# Replacements in a minibinder against a Pseudomonas alcaligenes DUF3077 protein

The target was the DUF3077 domain-containing protein from Pseudomonas alcaligenes.

Target sequence: MPCPVSQKIFASVCESMQHAESIITPDATNYPDLMLRIAIEALARANRYAAAQGMADLGDLTGYSICMVEDFRGEMVAASRNSLPGRPAKVTLH

Starting binder: MSPREELLRAMERLFKVLLRAGRKHPRLRDFVFRLMEVMAEENEDLREVVRRVLRRYIEEEEEEEEEEEQ

Predicted complex (target, then binder):
Amino acid sequence: MPCPVSQKIFASVCESMQHAESIITPDATNYPDLMLRIAIEALARANRYAAAQGMADLGDLTGYSICMVEDFRGEMVAASRNSLPGRPAKVTLH
Amino acid sequence: MSPREELLRAMERLFKVLLRAGRKHPRLRDFVFRLMEVMAEENEDLREVVRRVLRRYIEEEEEEEEEEEQ
């Protein structure tokens, strides 16, 4: 019998994609970051499902994929903030 | 359908969604290709998933080119 988590992964991806397209045009600058955040959530759910079902290979890969996506998101954010050399990092408070 | 097959189909849909999102964002598209390449190298089942996704993506690009020309 299929696990409800698997169904939520699929439905969540489809709903999130449709929602993003209805609010933010695909041309918008922040659209890639929104889609990457949705991907991280889907991969996290896939990772939990794989672990629950004992599929270590797919669990490891979905977990690694989250790291890849998070690293790419960080690179995109850093590129937009650090486009000019010499910007003091200390000026930016988080 | 087995849990493994369900997960693989969810991954397939995720890849399709990400490639579609990258249509107007070359850096995102390039990243998605890289992500899929890594997954295909590491897992035979995901390799088949990636192959199907890429075949569909290429077919959609060819259809768009034909419509543009005509």
């Amino acid at each position: 019998m299929p696990c409800p988590v698997s169904q939520k992964i699929f439905a969540s991806v489809c709903e999130s994609m449709q929602h993003a397209e209805s609010i933010i045009t695909p041309d918008a600058t922040n659209y890639p970051d929104l889609m990457l955040r949705i991907a991280i959530e889907a991969l996290a759910r896939a990772n939990r499902y794989a672990a629950a079902q004992g599929m270590a290979d797919l669990g490891d890969l979905t977990g690694y994929s989250i790291c890849m996506v998070e690293d790419f998101r960080g690179e995109m954010v850093a590129a937009s903030r650090n486009s000019l050399p010499g910007r003091p990092a200390k000026v930016t408070l988080h | 359908m087995s849990p493994r097959e369900e997960l693989l189909r969810a991954m397939e849909r995720l890849f399709k969604v990400l490639l579609r999102a990258g249509r107007k964002h070359p850096r995102l598209r390039d990243f998605v290709f890289r992500l899929m390449e890594v997954m295909a190298e590491e897992n035979e089942d995901l390799r088949e998933v990636v192959r199907r996704v890429l075949r569909r993506y290429i077919e959609e690009e060819e259809e768009e080119e034909e419509e543009e020309e005509q």

All structures and binding effects here were computed rather than measured, and could be mistaken.

## Histidine 25 to tyrosine

Binder His25, in the loop after the first helix, hydrogen-bonded to the backbone of target Pro26 and lay against Pro32. With tyrosine there, the predicted interface was plausibly as stable as before. Tyr25 kept both interactions and added packing with target Pro26 and Tyr31, perhaps too superficial to matter. The starting design remained the incumbent.

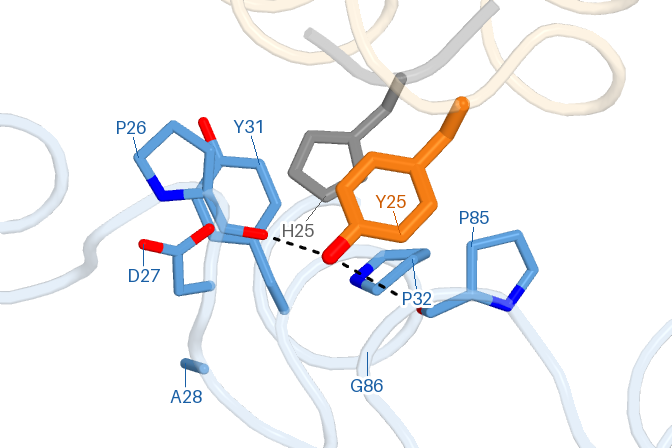
Histidine 25 to tyrosine near target Pro26, Tyr31 and Pro32, with the old side chain gray, the new one orange and target residues blue. Here and below, any dashes link polar atoms that lie close in one sampled model; the text goes by what most predictions agree on, which may be fewer bonds.

## Phenylalanine 31 to methionine, asparagine 43 to tyrosine

In the binder's second helix, Phe31 touched target Leu36, Met68, Val69 and Phe72. Just past that helix, Asn43 hydrogen-bonded to target Asp57 and met Leu61. This mutant was predicted to reduce binding sharply and was dropped. Met31 retained only target Val69 and Phe72, while Tyr43 touched Asp57 without the hydrogen bond. Either loss could have been responsible.

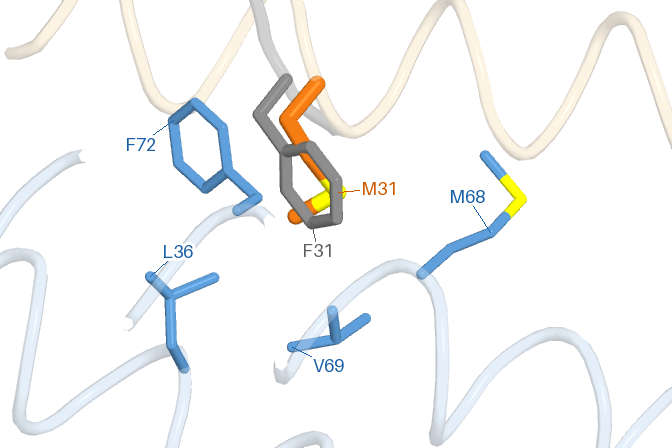
Phenylalanine 31 to methionine, with target Leu36, Met68, Val69 and Phe72.

## Valine 17 to leucine

Val17, in the binder's first helix, rested against target Val13 and Met17. The leucine mutant kept roughly the same predicted affinity, so the incumbent stayed. Leu17 held target Met17 but lost Val13, suggesting that the extra carbon buried no useful new surface.

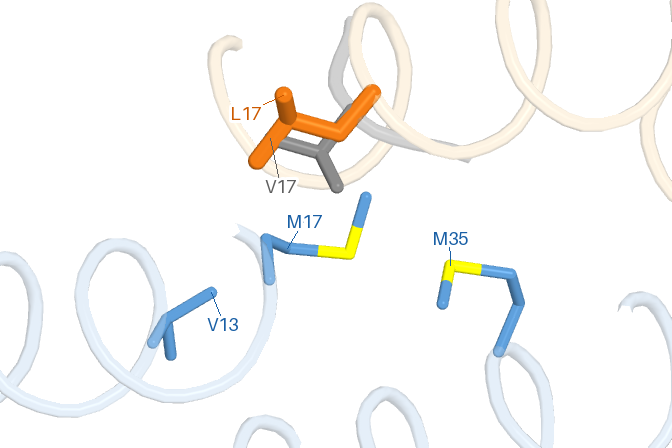
Valine 17 to leucine, with target Val13, Met17 and Met35.

## Leucine 35 to tryptophan

Binder Leu35, in the second helix, contacted target Ser65 and Met68. After the replacement, the modelled interface was plausibly more stable, and this mutant became the incumbent. Trp35 kept those neighbors, reached target Leu43 and Val69, and hydrogen-bonded to Ser65. The indole probably suited the site by filling hydrophobic space while offering its NH to a hydroxyl, outweighing some packing lost elsewhere.

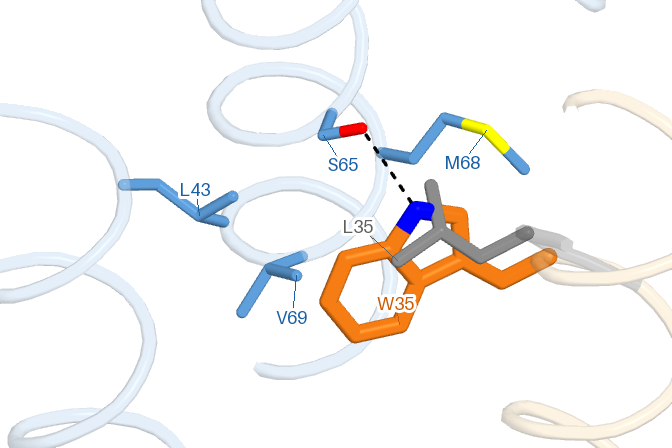
Leucine 35 to tryptophan, with target Leu43, Ser65, Met68 and Val69.

## Alanine 10 to phenylalanine

In the incumbent, first-helix Ala10 touched only the target's Phe10. Phenylalanine did essentially nothing to predicted binding and was not adopted. The ring additionally reached target Val13, Ala42 and Ala46, so the contacts did not explain the lack of gain.

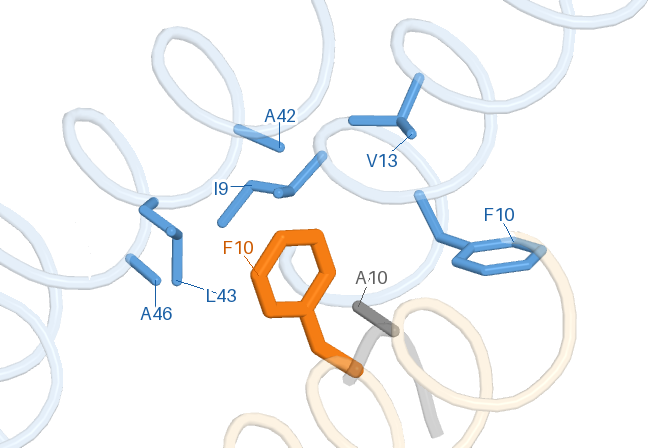
Alanine 10 to phenylalanine, with target Phe10, Val13, Ala42 and Ala46.

## Glutamate 42 to leucine

Glu42, at the end of the binder's second helix, leaned on target Leu61. The leucine mutant kept its predicted affinity, leaving the incumbent in place. Leu42 added target Tyr64, but binder Leu46 lost target Leu58, and the two changes may have cancelled.

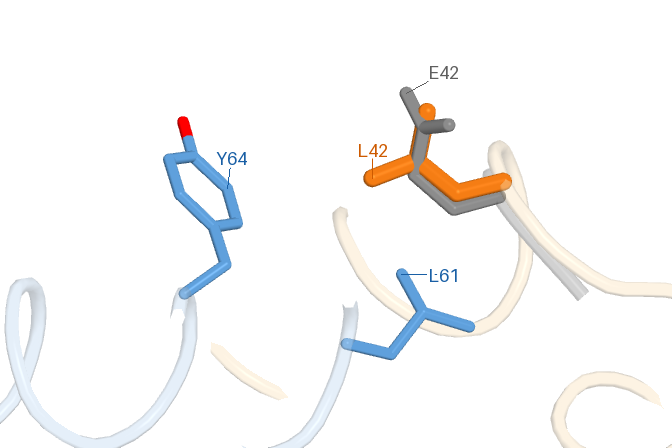
Glutamate 42 to leucine, with target Leu61 and Tyr64.

## Leucine 14 to phenylalanine

Binder Leu14, midway along the first helix, sat against target Met17, Ala39 and Leu43. With phenylalanine, the computed interface was plausibly less stable, and the mutant was set aside. Phe14 kept those partners and added target Ala42. No lost contact explained the decline, though a rigid ring may have crowded a space that fitted leucine.

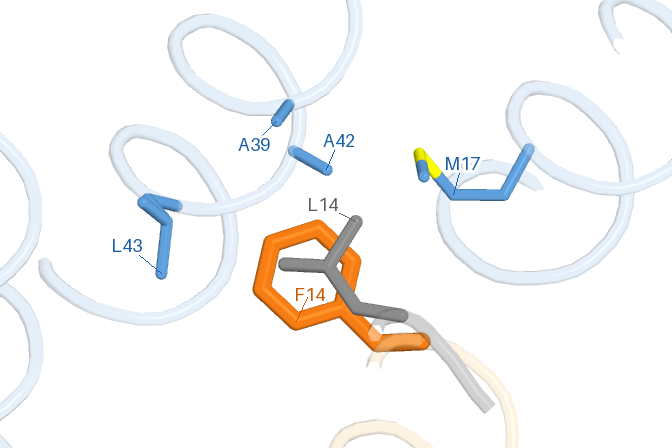
Leucine 14 to phenylalanine, with target Met17, Ala39, Ala42 and Leu43.

## Arginine 4 to lysine, alanine 21 to proline

These sites lay at opposite ends of the binder's first helix. Arg4 touched target Met55 and Leu58 and formed a salt bridge with Asp57, while Ala21 touched target Tyr31 and Met35. The pair improved predicted binding and was carried forward in the new incumbent.

Lys4 kept only target Met55, and Pro21 only Tyr31. Elsewhere, binder Glu6 gained a hydrogen bond to the backbone of target Phe10, Leu18 reached target Leu36, and Ala10 shifted to target Val13. The helix may have settled differently, but this comparison could not apportion the credit.

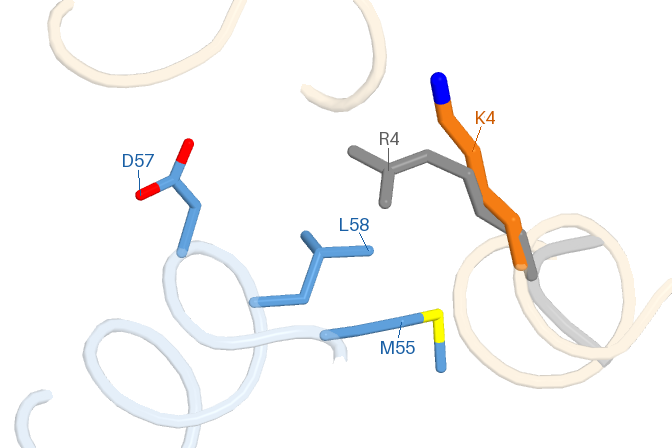
Arginine 4 to lysine, with target Met55, Asp57 and Leu58.

## Proline 3 to glutamate, lysine 4 to aspartate

At the start of the binder's first helix, Pro3 lay against target Tyr49 and Gln53, and Lys4 against Met55. The mutant lost a great deal of predicted affinity and was discarded. Glu3 only grazed target Cys3 and Met55, Asp4 found no consistent partner, and binder Leu7 lost target Ala46 and Ala50. The acids probably fitted poorly on this largely nonpolar patch near target Asp57, loosening the end of the helix.

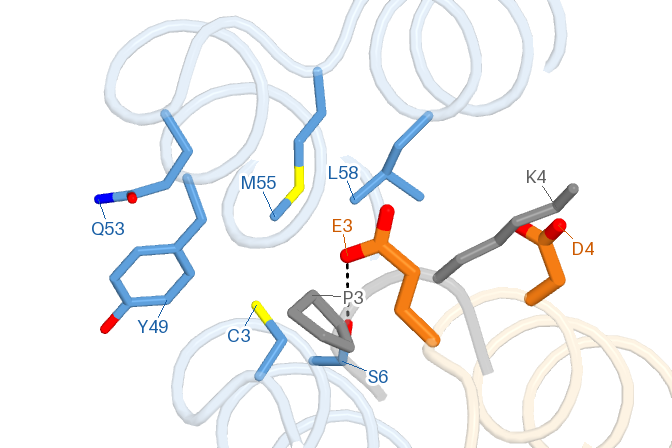
Proline 3 to glutamate and lysine 4 to aspartate, with target Cys3, Tyr49, Gln53 and Met55.

## Lysine 4 to arginine

Binder Lys4 touched target Met55, and this replacement restored the original residue while leaving Pro21 in place. The predicted interface was plausibly less stable, so lysine stayed. Arg4 recovered target Leu58 and the salt bridge to Asp57, so the contacts did not account for the loss. Exposed salt bridges often contribute little because water competes for both charges. With Pro21 present, lysine was the favored residue.

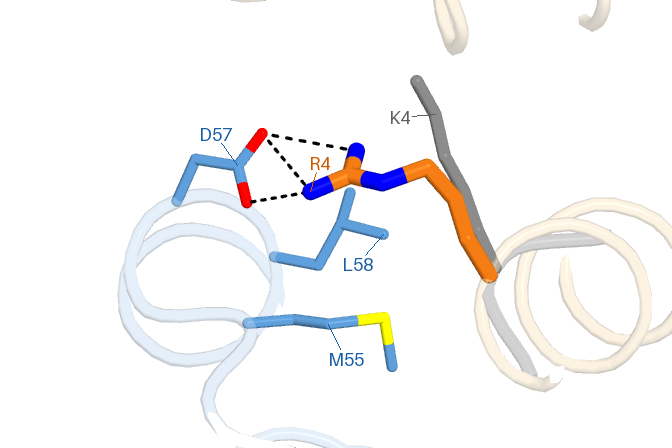
Lysine 4 to arginine, with target Met55, Asp57 and Leu58.

## Alanine 10 to phenylalanine, valine 17 to phenylalanine, glutamate 42 to lysine

In the incumbent, Ala10 touched target Val13, Val17 touched target Met17 and Glu21, and Glu42 touched target Leu61. Together the replacements reduced predicted binding, and the incumbent was retained.

Binder Phe10 spread across target Val5, Phe10, Val13, Cys14, Ala42 and Ala46. Phe17 added target Ala20, Met35 and Ile38, and Lys42 still met Leu61. Binder Glu6 traded its bond to the target Phe10 backbone for one to Ser6. The broader packing did not explain the decline; the charge reversal at binder position 42 was a possible cause, but was not tested alone.

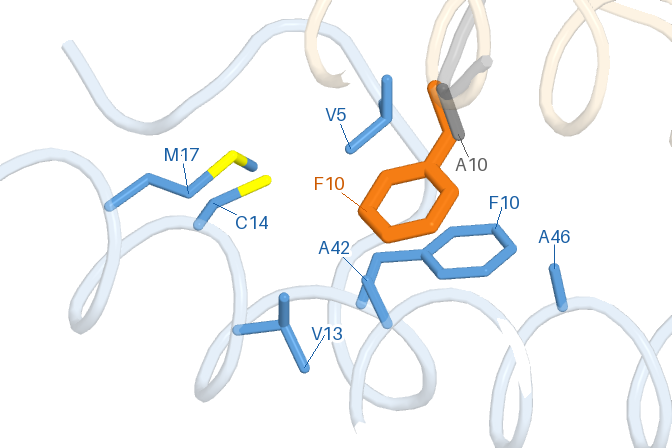
Alanine 10 to phenylalanine, with target Val5, Phe10, Val13, Cys14, Ala42 and Ala46.

## Glutamate 6 to aspartate, phenylalanine 31 to aspartate

Binder Glu6, in the first helix, touched target Lys8 and Tyr49 and hydrogen-bonded to the backbone of Ile9 and Phe10. Binder Phe31 covered target Met68, Val69 and Phe72. The mutant lost predicted affinity and was not kept. Asp6 preserved the backbone bonds and added one to target Tyr49. Asp31 held only target Phe72 and came close to the like charge of Glu75, making it the likelier, though unproven, cause.

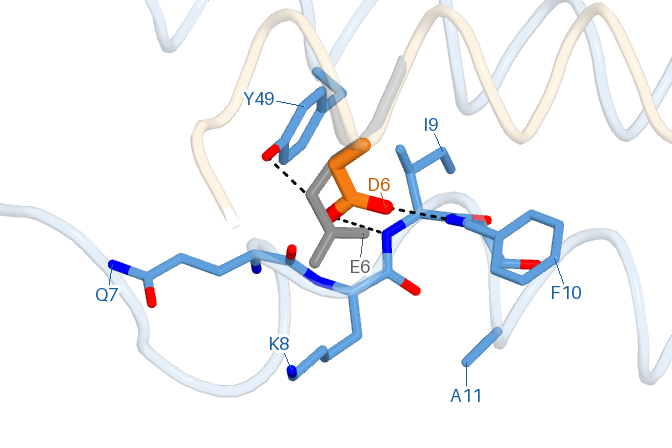
Glutamate 6 to aspartate, with target Lys8, Ile9, Phe10 and Tyr49.

## Phenylalanine 31 to methionine, tryptophan 35 to isoleucine

The binder's Phe31 and Trp35, a helical turn apart, shared target Met68 and Val69. Phe31 also met target Phe72, while Trp35 met Leu43 and hydrogen-bonded to Ser65. After both replacements, the modelled interface was plausibly far less stable, and the incumbent stood. Met31 lost target Met68, whereas Ile35 kept only that residue. The smaller side chains probably left the hydrophobic patch underfilled, and isoleucine could not supply the hydrogen bond.

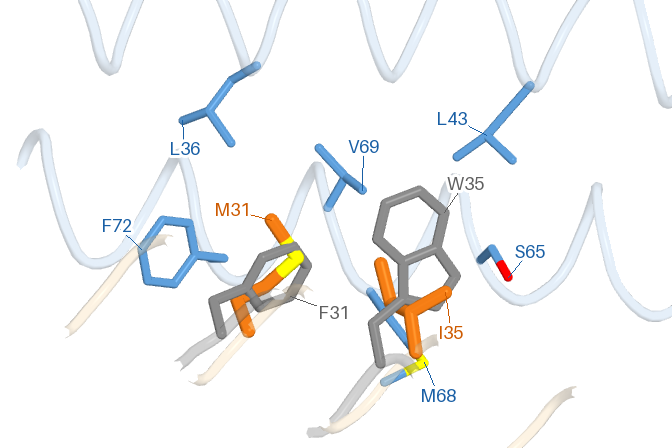
Tryptophan 35 to isoleucine and phenylalanine 31 to methionine, with target Leu43, Ser65, Met68, Val69 and Phe72.

## Arginine 13 to valine, phenylalanine 31 to valine, valine 38 to tryptophan

In the binder's first helix, Arg13 touched target Cys14. In its second, Phe31 covered target Met68, Val69 and Phe72, and Val38 met target Tyr64 and Met68. The combination greatly reduced predicted binding and was dropped.

Val13 added target Phe10, and Trp38 added target Leu61. Val31 exchanged target Met68 and Val69 for Leu36 and Met76, and binder Trp35 also lost Met68. Disturbed packing around target Met68 was a plausible cause, although no single replacement could be blamed.

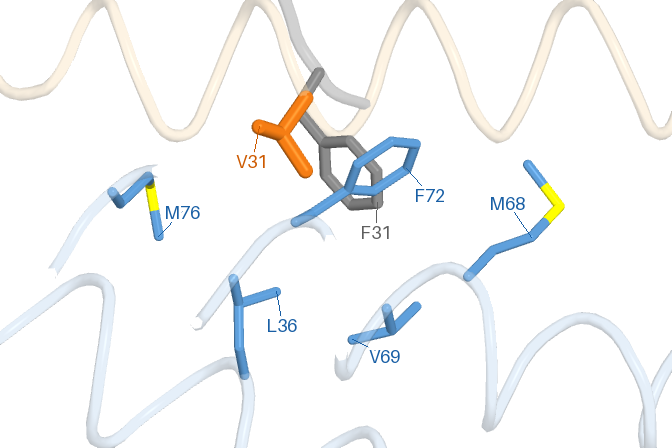
Phenylalanine 31 to valine, with target Leu36, Met68, Val69, Phe72 and Met76.

## Alanine 10 to phenylalanine, valine 17 to phenylalanine, histidine 25 to tryptophan

Binder Ala10 touched target Val13, and Val17 touched target Met17 and Glu21. His25 lay against target Pro26, Tyr31 and Pro32, hydrogen-bonding to the Pro26 backbone. This mutant gained predicted affinity and became the incumbent.

Both phenylalanines made the same broad contacts as in the mutant with Lys42. Trp25 kept only target Pro32, while binder Arg13 gained a hydrogen bond to the backbone of target Met1. Because the same phenylalanine pair appeared in both a gain and a loss, the outcome apparently depended on having Trp25, keeping Glu42, or both. The contacts did not distinguish these possibilities.

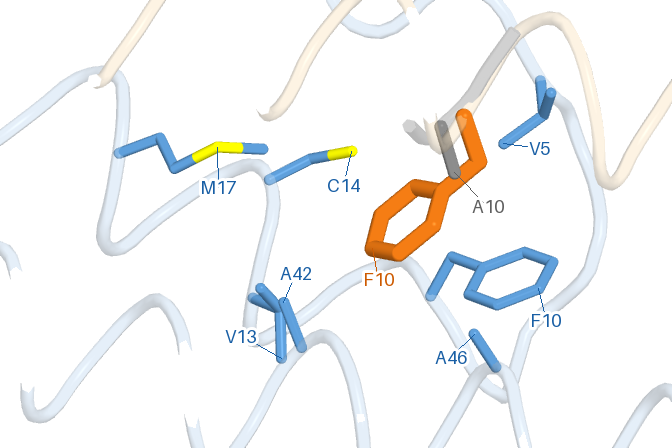
Alanine 10 to phenylalanine, with target Val5, Phe10, Val13, Cys14, Met17, Ala42 and Ala46.

## Phenylalanine 10 to tyrosine

The binder's Phe10 sat among target Val5, Phe10, Val13, Cys14, Ala42 and Ala46. With tyrosine, the computed interface was plausibly as stable as before, so phenylalanine stayed. Tyr10 kept every neighbor and hydrogen-bonded to the backbone of target Ala42. That bond may only have repaid the cost of removing the hydroxyl from water.

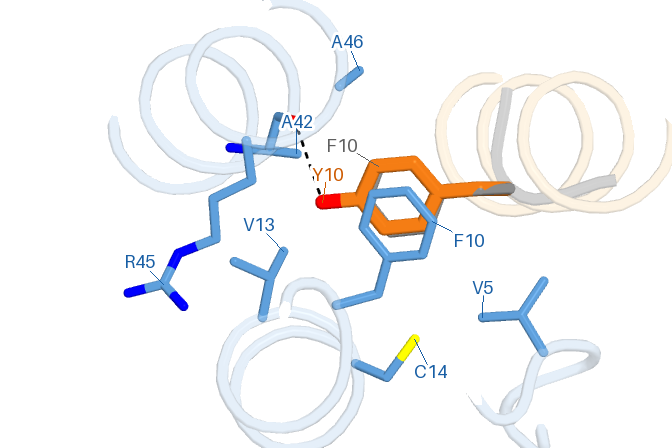
Phenylalanine 10 to tyrosine, with target Phe10, Val13, Ala42, Arg45 and Ala46.

## The final design and what the target wanted

The best design overall carried Lys4, Phe10, Phe17, Pro21, Trp25 and Trp35. It was predicted to bind far better than the starting binder, with a confidently modelled interface.

Final binder: MSPKEELLRFMERLFKFLLRPGRKWPRLRDFVFRWMEVMAEENEDLREVVRRVLRRYIEEEEEEEEEEEQ

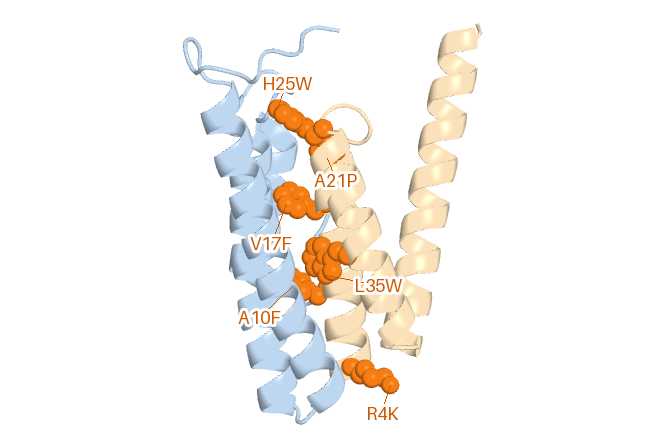
The final complex, with the target pale blue, the binder pale orange and the side chains that differ from the start as orange spheres.

The predictions favored large aromatics on the binder's second helix, facing target Met68, Val69 and Phe72. Trp35 had the clearest support, combining hydrophobic bulk with a hydrogen bond to target Ser65. Every mutant lacking binder Phe31 fared worse, though each carried other replacements.

Along the binder's first helix, they favored Pro3 and Leu7 near target Tyr49, lysine over arginine at position 4, and leucine over phenylalanine at 14. Either phenylalanine or tyrosine suited binder position 10, but rings at 10 and 17 were part of a gain only alongside Trp25 and Glu42.

The predictions argued against paired acids at binder positions 3 and 4, smaller or charged side chains at 31, and shrinking Trp35. Extra contacts, hydrogen bonds or salt bridges did not reliably improve predicted binding on their own.